The starting design was an 87-residue minibinder that lay with its second and third helices against a mostly helical face of the acyl carrier protein from Balneatrix alpica. All structures and binding effects described here were computed, and none was measured.

Target sequence: MSLIALLQQQFPEAQLDSADPHLAMGSFAAWDSMGHFNLMLLIEQHYEVRFEPEELSECRSLAQIRAALQAKGVTSV

Starting binder sequence: SNLSAEEIIAKMEEIIKALEELEAFVKAKKLDPNLEYMLDRYHEYWPWRLKKVKKDGEGAEEILEMMEEFFAFLVKLTKEVEEELKQ

In silico complex, binder last:
Amino acid sequence: MSLIALLQQQFPEAQLDSADPHLAMGSFAAWDSMGHFNLMLLIEQHYEVRFEPEELSECRSLAQIRAALQAKGVTSV
Amino acid sequence: SNLSAEEIIAKMEEIIKALEELEAFVKAKKLDPNLEYMLDRYHEYWPWRLKKVKKDGEGAEEILEMMEEFFAFLVKLTKEVEEELKQ
């Protein structure tokens, strides 16, 4: 399952452009602070990783999330 | 709101204490493993945010508002889970 699929799972009514390199918190109304925190927990459970509090606070774009996952050894993001 | 920094920090501490009580309740009742997981993650994250606010002072009111919103969400979710278990 890709990060885009997890994003769609968290925000089922969102119209996602999977080619948009700038998807981040605030890209649409449902993706607010609470939606983002819950998204990060969903990602954490899917890839069986644990984000540090700094990462939970500072990773706000798909690009940043992807980089954090890759740094933790997740290769299929 | 024109709360002092001390008042804001005190409110954050109250929310964290309430979160601990909610977590204990959810665990004792074995309501839902996903809810237990969420509460555990919030219990790690919000004390970290409070420590940052005490150190930096930045965005204290905004962070308090986020914590209040998140806690209300968790209470609502807990009530929904309890309602499902009545069946």
């Amino acid at each position: 399952m890709s990060l885009i699929a997890l994003l769609q799972q968290q925000f089922p009514e969102a119209q996602l452009d999977s080619a948009d390199p700038h998807l981040a918190m605030g890209s649409f109304a449902a993706w607010d602070s609470m939606g983002h925190f819950n998204l990060m927990l969903l990602i954490e459970q899917h890839y069986e990783v644990r984000f540090e509090p700094e990462e939970l606070s500072e990773c706000r774009s798909l690009a940043q999330i992807r980089a954090a996952l890759q740094a933790k050894g997740v290769t299929s993001v | 709101s024109n709360l002092s920094a001390e008042e804001i920090i005190a409110k954050m501490e109250e929310i964290i204490k309430a979160l601990e009580e909610l977590e204990a309740f959810v665990k004792a009742k074995k309501l839902d493993p996903n809810l237990e997981y969420m509460l555990d993650r919030y219990h790690e994250y919000w004390p970290w945010r409070l420590k940052k606010v005490k150190k930096d002072g930045e965005g204290a009111e905004e962070i308090l508002e986020m914590m209040e919103e998140f806690f209300a969400f968790l209470v609502k979710l807990t009530k929904e889970v309890e309602e499902e278990l009545k069946q």

The binder's Tyr42, Tyr45 and Phe70 surrounded target Phe37, while its Phe70 and Phe73 covered target Met34. Binder Arg41 formed a salt bridge with target Glu44 and a hydrogen bond to the backbone of target Phe51. Nearby, the binder's Asp40 and Glu44 paired with target Arg50.

The first step mutated arginine 41 to glutamine, tyrosine 45 to phenylalanine and phenylalanine 70 to serine, and the variant scored far below the starting design. It could not be placed reliably on the target. Losing both a paired charge and an aromatic ring beside target Phe37 may have contributed.

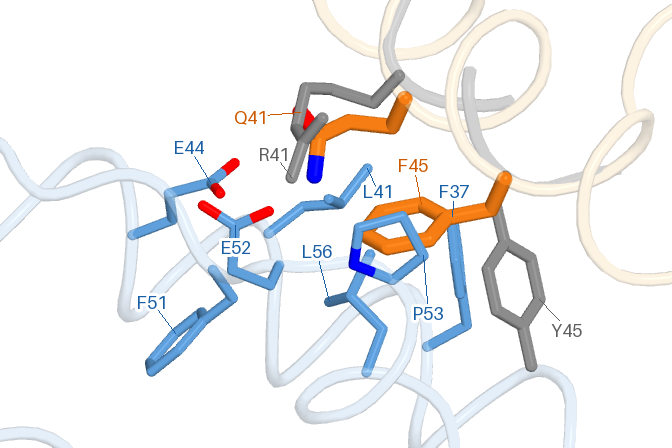
Arginine 41 to glutamine and tyrosine 45 to phenylalanine, laid onto the earlier pose near target Phe37 and Glu44, with old side chains gray, new ones orange and target residues blue. These views use one predicted model apiece and draw its polar contacts as dashes; the discussion ignores those that don't recur across predictions.

Step two, asparagine 34 to histidine, glutamate 44 to aspartate and phenylalanine 73 to tyrosine, underperformed in silico. His34 gained a hydrogen bond to target Gln45, but the shorter Asp44 hardly reached target Arg50 and Pro53, and Tyr73 no longer covered target Met34.

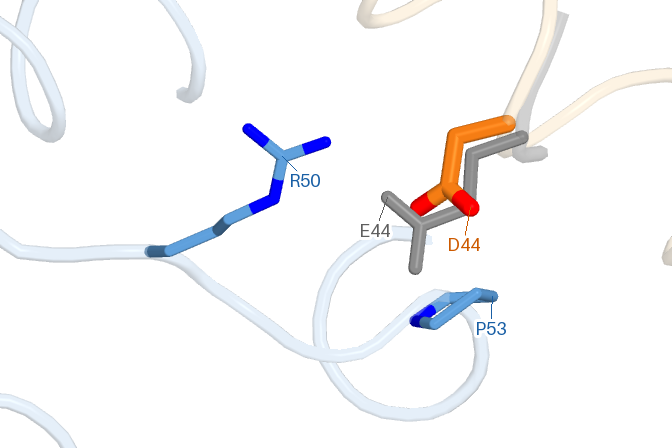
Glutamate 44 to aspartate, beside target Arg50 and Pro53.

Step three changed only arginine 41 to threonine, and predicted affinity was much lower. No convincing binding mode emerged. Threonine is short and uncharged, so it presumably could not replace arginine's links to target Glu44 and the Phe51 backbone.

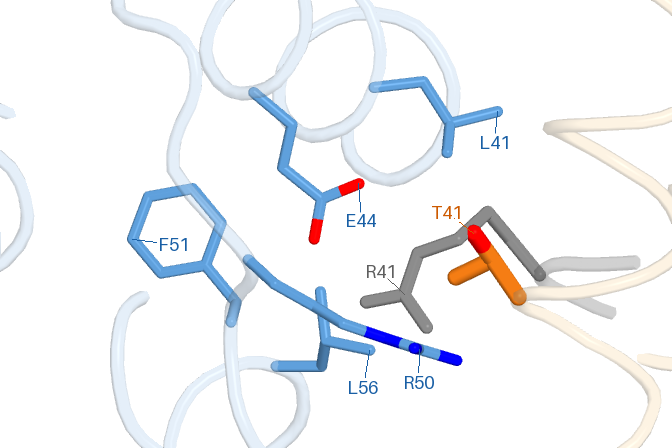
Arginine 41 to threonine, with target Glu44, Arg50 and Phe51.

In step four, leucine 19 to isoleucine outperformed the starting design in silico and became the incumbent. Neither side chain at this first-helix position made lasting contact with the target, so the contacts did not explain the gain.

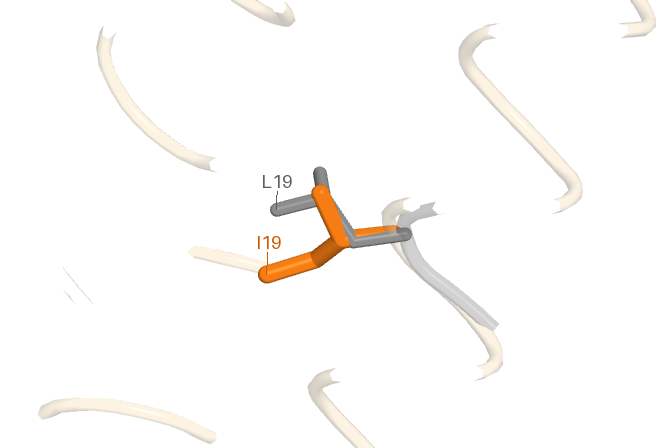
Leucine 19 to isoleucine, with no target residue close enough to draw.

Tyrosine 45 to asparagine, arginine 49 to methionine and phenylalanine 73 to methionine, combined in step five, were predicted to destabilize the complex greatly. Asn45 kept target Phe37 and Leu56 but lost Pro53 and Ser57. Met49 made no stable contact, and Met73 only grazed target Met34. Replacing the two rings probably left too little nonpolar surface covered.

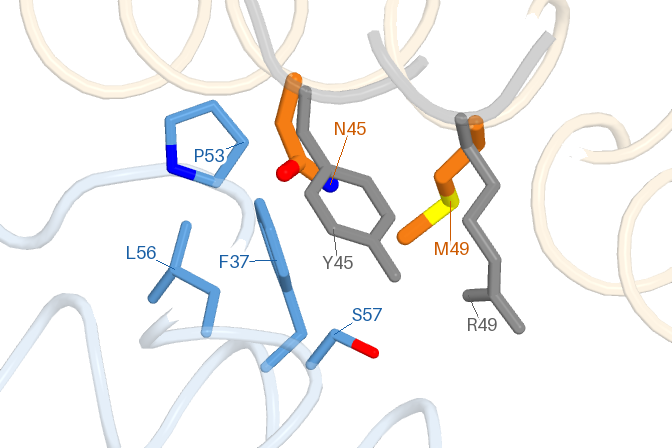
Tyrosine 45 to asparagine and arginine 49 to methionine, near target Phe37, Pro53, Leu56 and Ser57.

Step six introduced tyrosine 37 to leucine, arginine 41 to lysine and phenylalanine 70 to methionine, and scored far below the incumbent. Its position on the target was uncertain. Tyr37 had rested against target Leu41 and Gln45 and hydrogen-bonded to target Glu44, a bond that leucine's side chain cannot make.

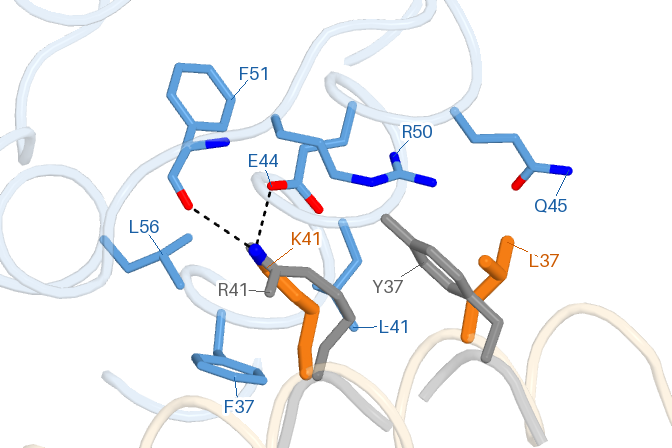
Arginine 41 to lysine and tyrosine 37 to leucine, near target Leu41, Glu44 and Gln45.

Predicted affinity was much lower in step seven, with asparagine 34 to glutamine, arginine 41 to isoleucine and glutamate 44 to phenylalanine. The binder sat differently, with Gln34 bonded to target Arg60, Ile41 against target Leu56 and Ser57, and Phe44 against target Ser33, Met34 and Phe37. The two replaced charges may have helped fix the original orientation.

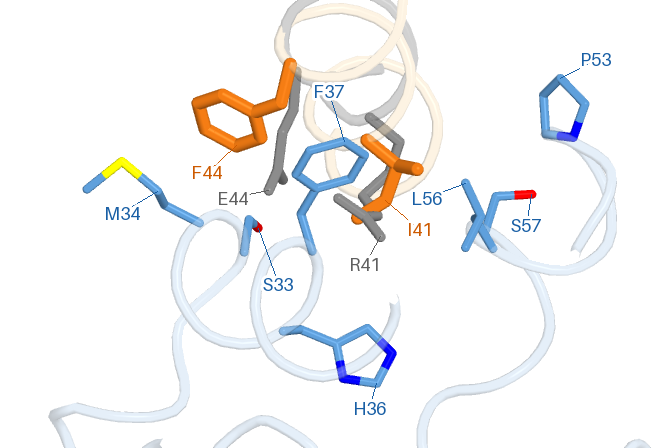
Arginine 41 to isoleucine and glutamate 44 to phenylalanine near target Met34, Phe37 and Leu56, with the old binder laid onto the new pose.

Step eight, glutamate 44 to histidine, tryptophan 48 to tyrosine and glutamate 69 to histidine, underperformed badly in silico. His44 gave up the salt bridge to target Arg50, and the smaller Tyr48 kept target Pro53 and Glu54 but lost Ser57. Closer contact between His69 and target Met34 apparently did not compensate.

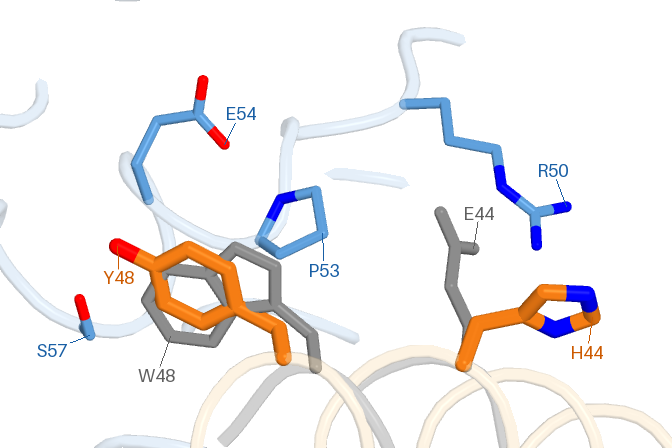
Tryptophan 48 to tyrosine and glutamate 44 to histidine, with target Arg50, Pro53, Glu54 and Ser57.

Step nine tried proline 33 to glutamate, arginine 41 to lysine and tyrosine 42 to isoleucine, and scored far below the incumbent. Position 33 stayed off the interface, and Ile42 still met target Phe37. Lys41 preserved the salt bridge and backbone bond, but both it and binder Asp40 lost contact with target Arg50. Arginine's broad, flat end may fit here better than lysine's, though the mutation was not tested alone.

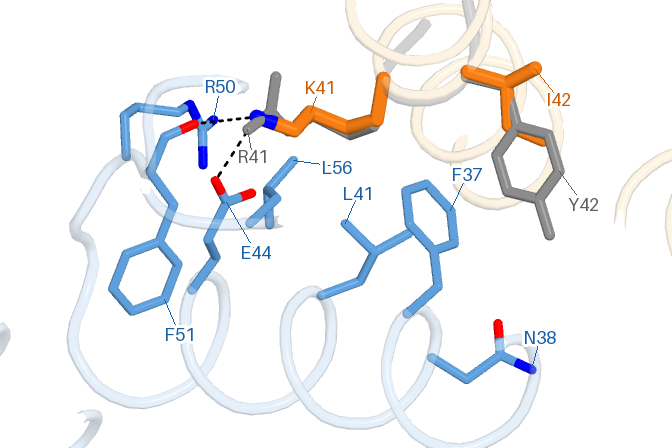
Arginine 41 to lysine and tyrosine 42 to isoleucine, near target Phe37, Glu44 and Arg50.

Arginine 49 to histidine, the sole mutation of step ten, was predicted to destabilize the complex severely. Both side chains merely brushed target Ser57, leaving the drop unexplained by contacts.

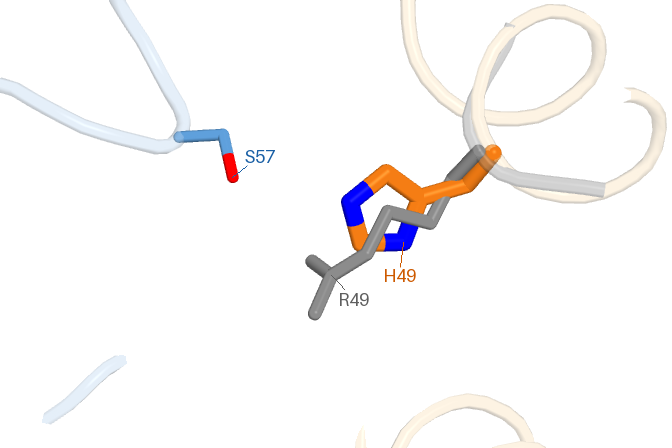
Arginine 49 to histidine, beside target Ser57.

Step eleven, tyrosine 42 to methionine, phenylalanine 73 to tyrosine and leucine 74 to valine, scored above the incumbent and replaced it. Met42 maintained contact with target Phe37, and position 74 remained outside the interface. Tyr73 covered target Met34 and added a hydrogen bond to target Asn38. It had done neither in step two, so its fit seemed to depend on the accompanying mutations.

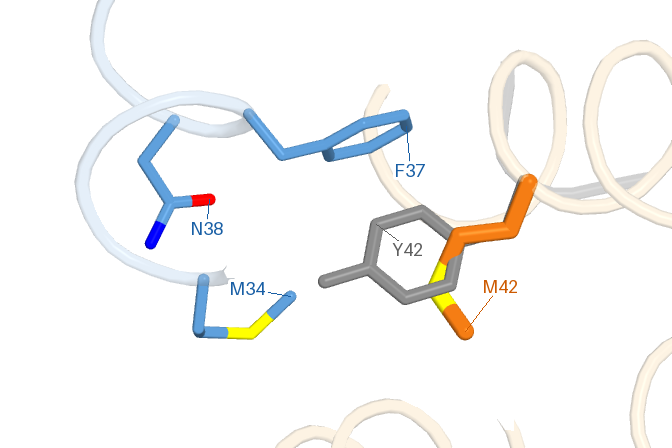
Tyrosine 42 to methionine, near target Met34, Phe37 and Asn38.

For step twelve, arginine 41 to methionine, glutamate 44 to arginine and tyrosine 73 to lysine, predicted affinity was far lower. Met41 made only packing contacts, while Arg44 took over the links to target Glu44 and Phe51. However, this put a positive charge where an acid had paired with target Arg50. Lys73 also lost the bond to target Asn38 and most contact with Met34.

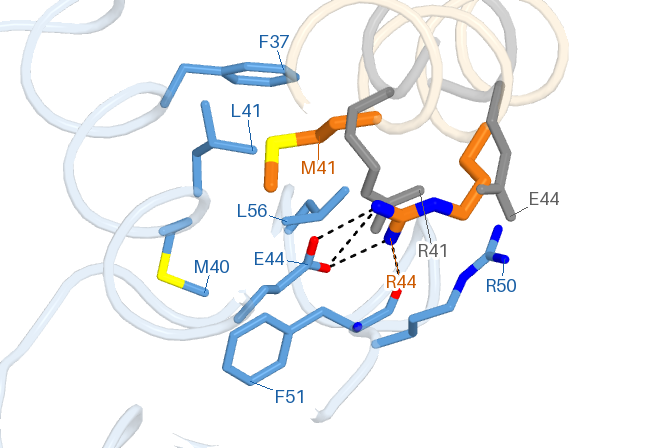
Arginine 41 to methionine and glutamate 44 to arginine, with target Glu44, Arg50 and Phe51.

Step thirteen, methionine 38 to leucine, aspartate 40 to glutamate and phenylalanine 71 to lysine, was predicted to stabilize the complex and supplied the next incumbent. Leu38 reached target Phe37 as well as Leu41, and position 71 stayed clear of the target. Glu40 lost the salt bridge to target Arg50, but binder Glu44 kept its own and no longer lay near the like charge of target Glu52. Fuller packing and less repulsion were plausible contributors.

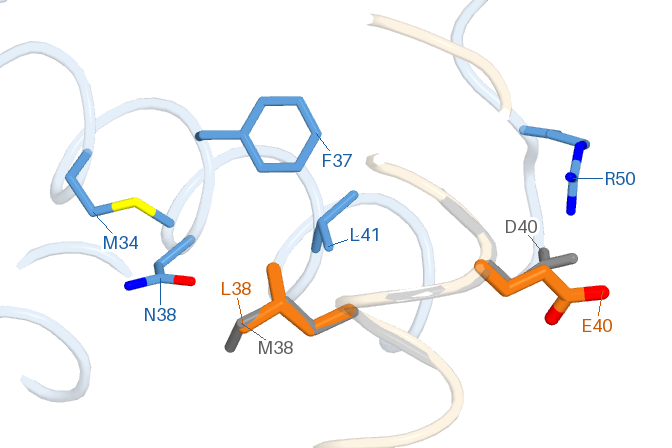
Methionine 38 to leucine and aspartate 40 to glutamate, near target Phe37, Leu41 and Arg50.

Glutamate 44 to leucine, tyrosine 45 to phenylalanine and arginine 49 to lysine underperformed in silico in step fourteen. Leu44 still touched target Pro53 but could not pair with Arg50, and Phe45 lost target Pro53. These losses seemed to outweigh a new hydrogen bond from Lys49 to target Ser57.

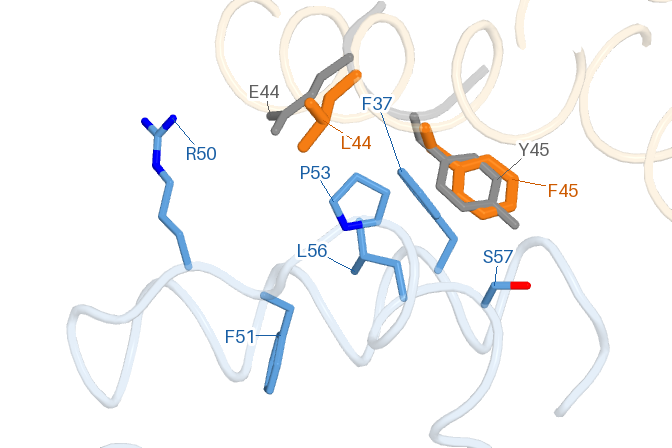
Tyrosine 45 to phenylalanine and glutamate 44 to leucine, near target Phe37, Arg50 and Pro53.

Step fifteen, arginine 41 to glutamine, phenylalanine 70 to tyrosine and tyrosine 73 to asparagine, scored far below the incumbent. The binder shifted, and Gln41 met target Gln10 and Leu42 instead of the acidic site, again suggesting that arginine held the orientation. Tyr70 lost target Ser33, and Asn73 scarcely reached target Met34.

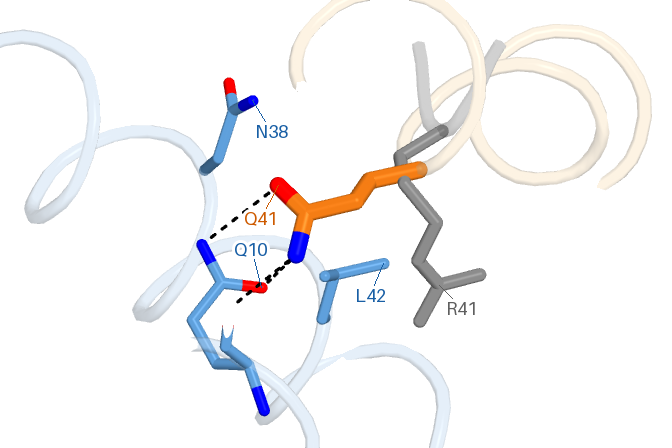
Arginine 41 to glutamine near target Gln10, Asn38 and Leu42, with the old binder laid onto the new pose.

Step sixteen brought leucine 38 to methionine, phenylalanine 70 to tryptophan and tyrosine 73 to tryptophan, and predicted affinity was much lower. Trp70 added a hydrogen bond to target Ser33, and binder Glu62 paired with target Arg60. However, Met38 lost target Phe37, Trp73 lost target Asn38, binder Tyr45 lost target Pro53, and binder Glu69 approached the like charge of target Asp32. The bulkier rings may have disturbed the fit.

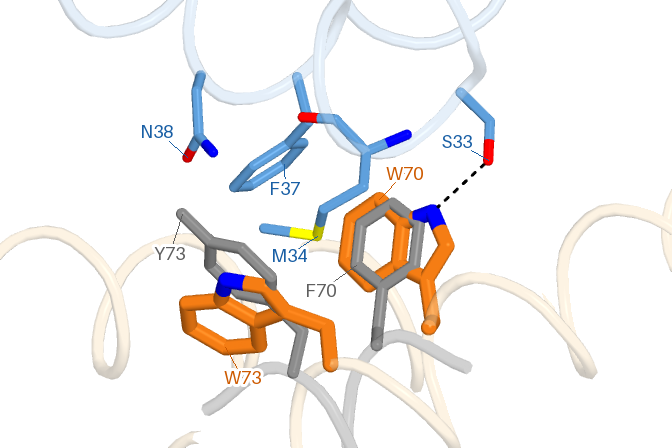
Phenylalanine 70 to tryptophan and tyrosine 73 to tryptophan, with target Ser33, Met34, Phe37 and Asn38.

The best design was therefore that of step thirteen, which also carried the mutations of steps four and eleven. It far outperformed the starting design in silico, with a confidently modelled interface.

Final binder sequence: SNLSAEEIIAKMEEIIKAIEELEAFVKAKKLDPNLEYLLERMHEYWPWRLKKVKKDGEGAEEILEMMEEFKAYVVKLTKEVEEELKQ

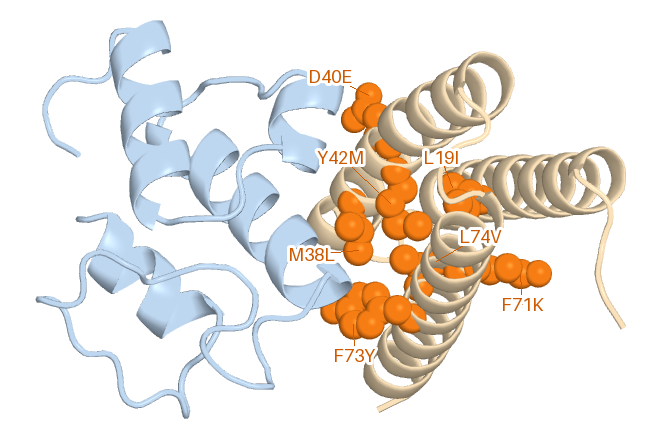
The final complex, with the target pale blue, the binder pale orange and side chains that differ from the start as orange spheres.

For this target, the predictions favored arginine at binder position 41, linking target Glu44 and the Phe51 backbone, and glutamate at 44, long enough to reach target Arg50. They favored nonpolar cover for target Phe37 from binder Leu38, Met42, Tyr45 and Phe70. Toward the edges, binder Tyr37 and Tyr73 combined packing with hydrogen bonds, and Trp48 spanned target Pro53, Glu54 and Ser57. Most of these preferences were inferred from combined mutations, although those for Arg41, Arg49 and Ile19 each had support from a single change. The predictions argued against replacing either arginine, shortening or neutralizing binder Glu44, shrinking the interface rings, or enlarging positions 70 and 73 together to tryptophan.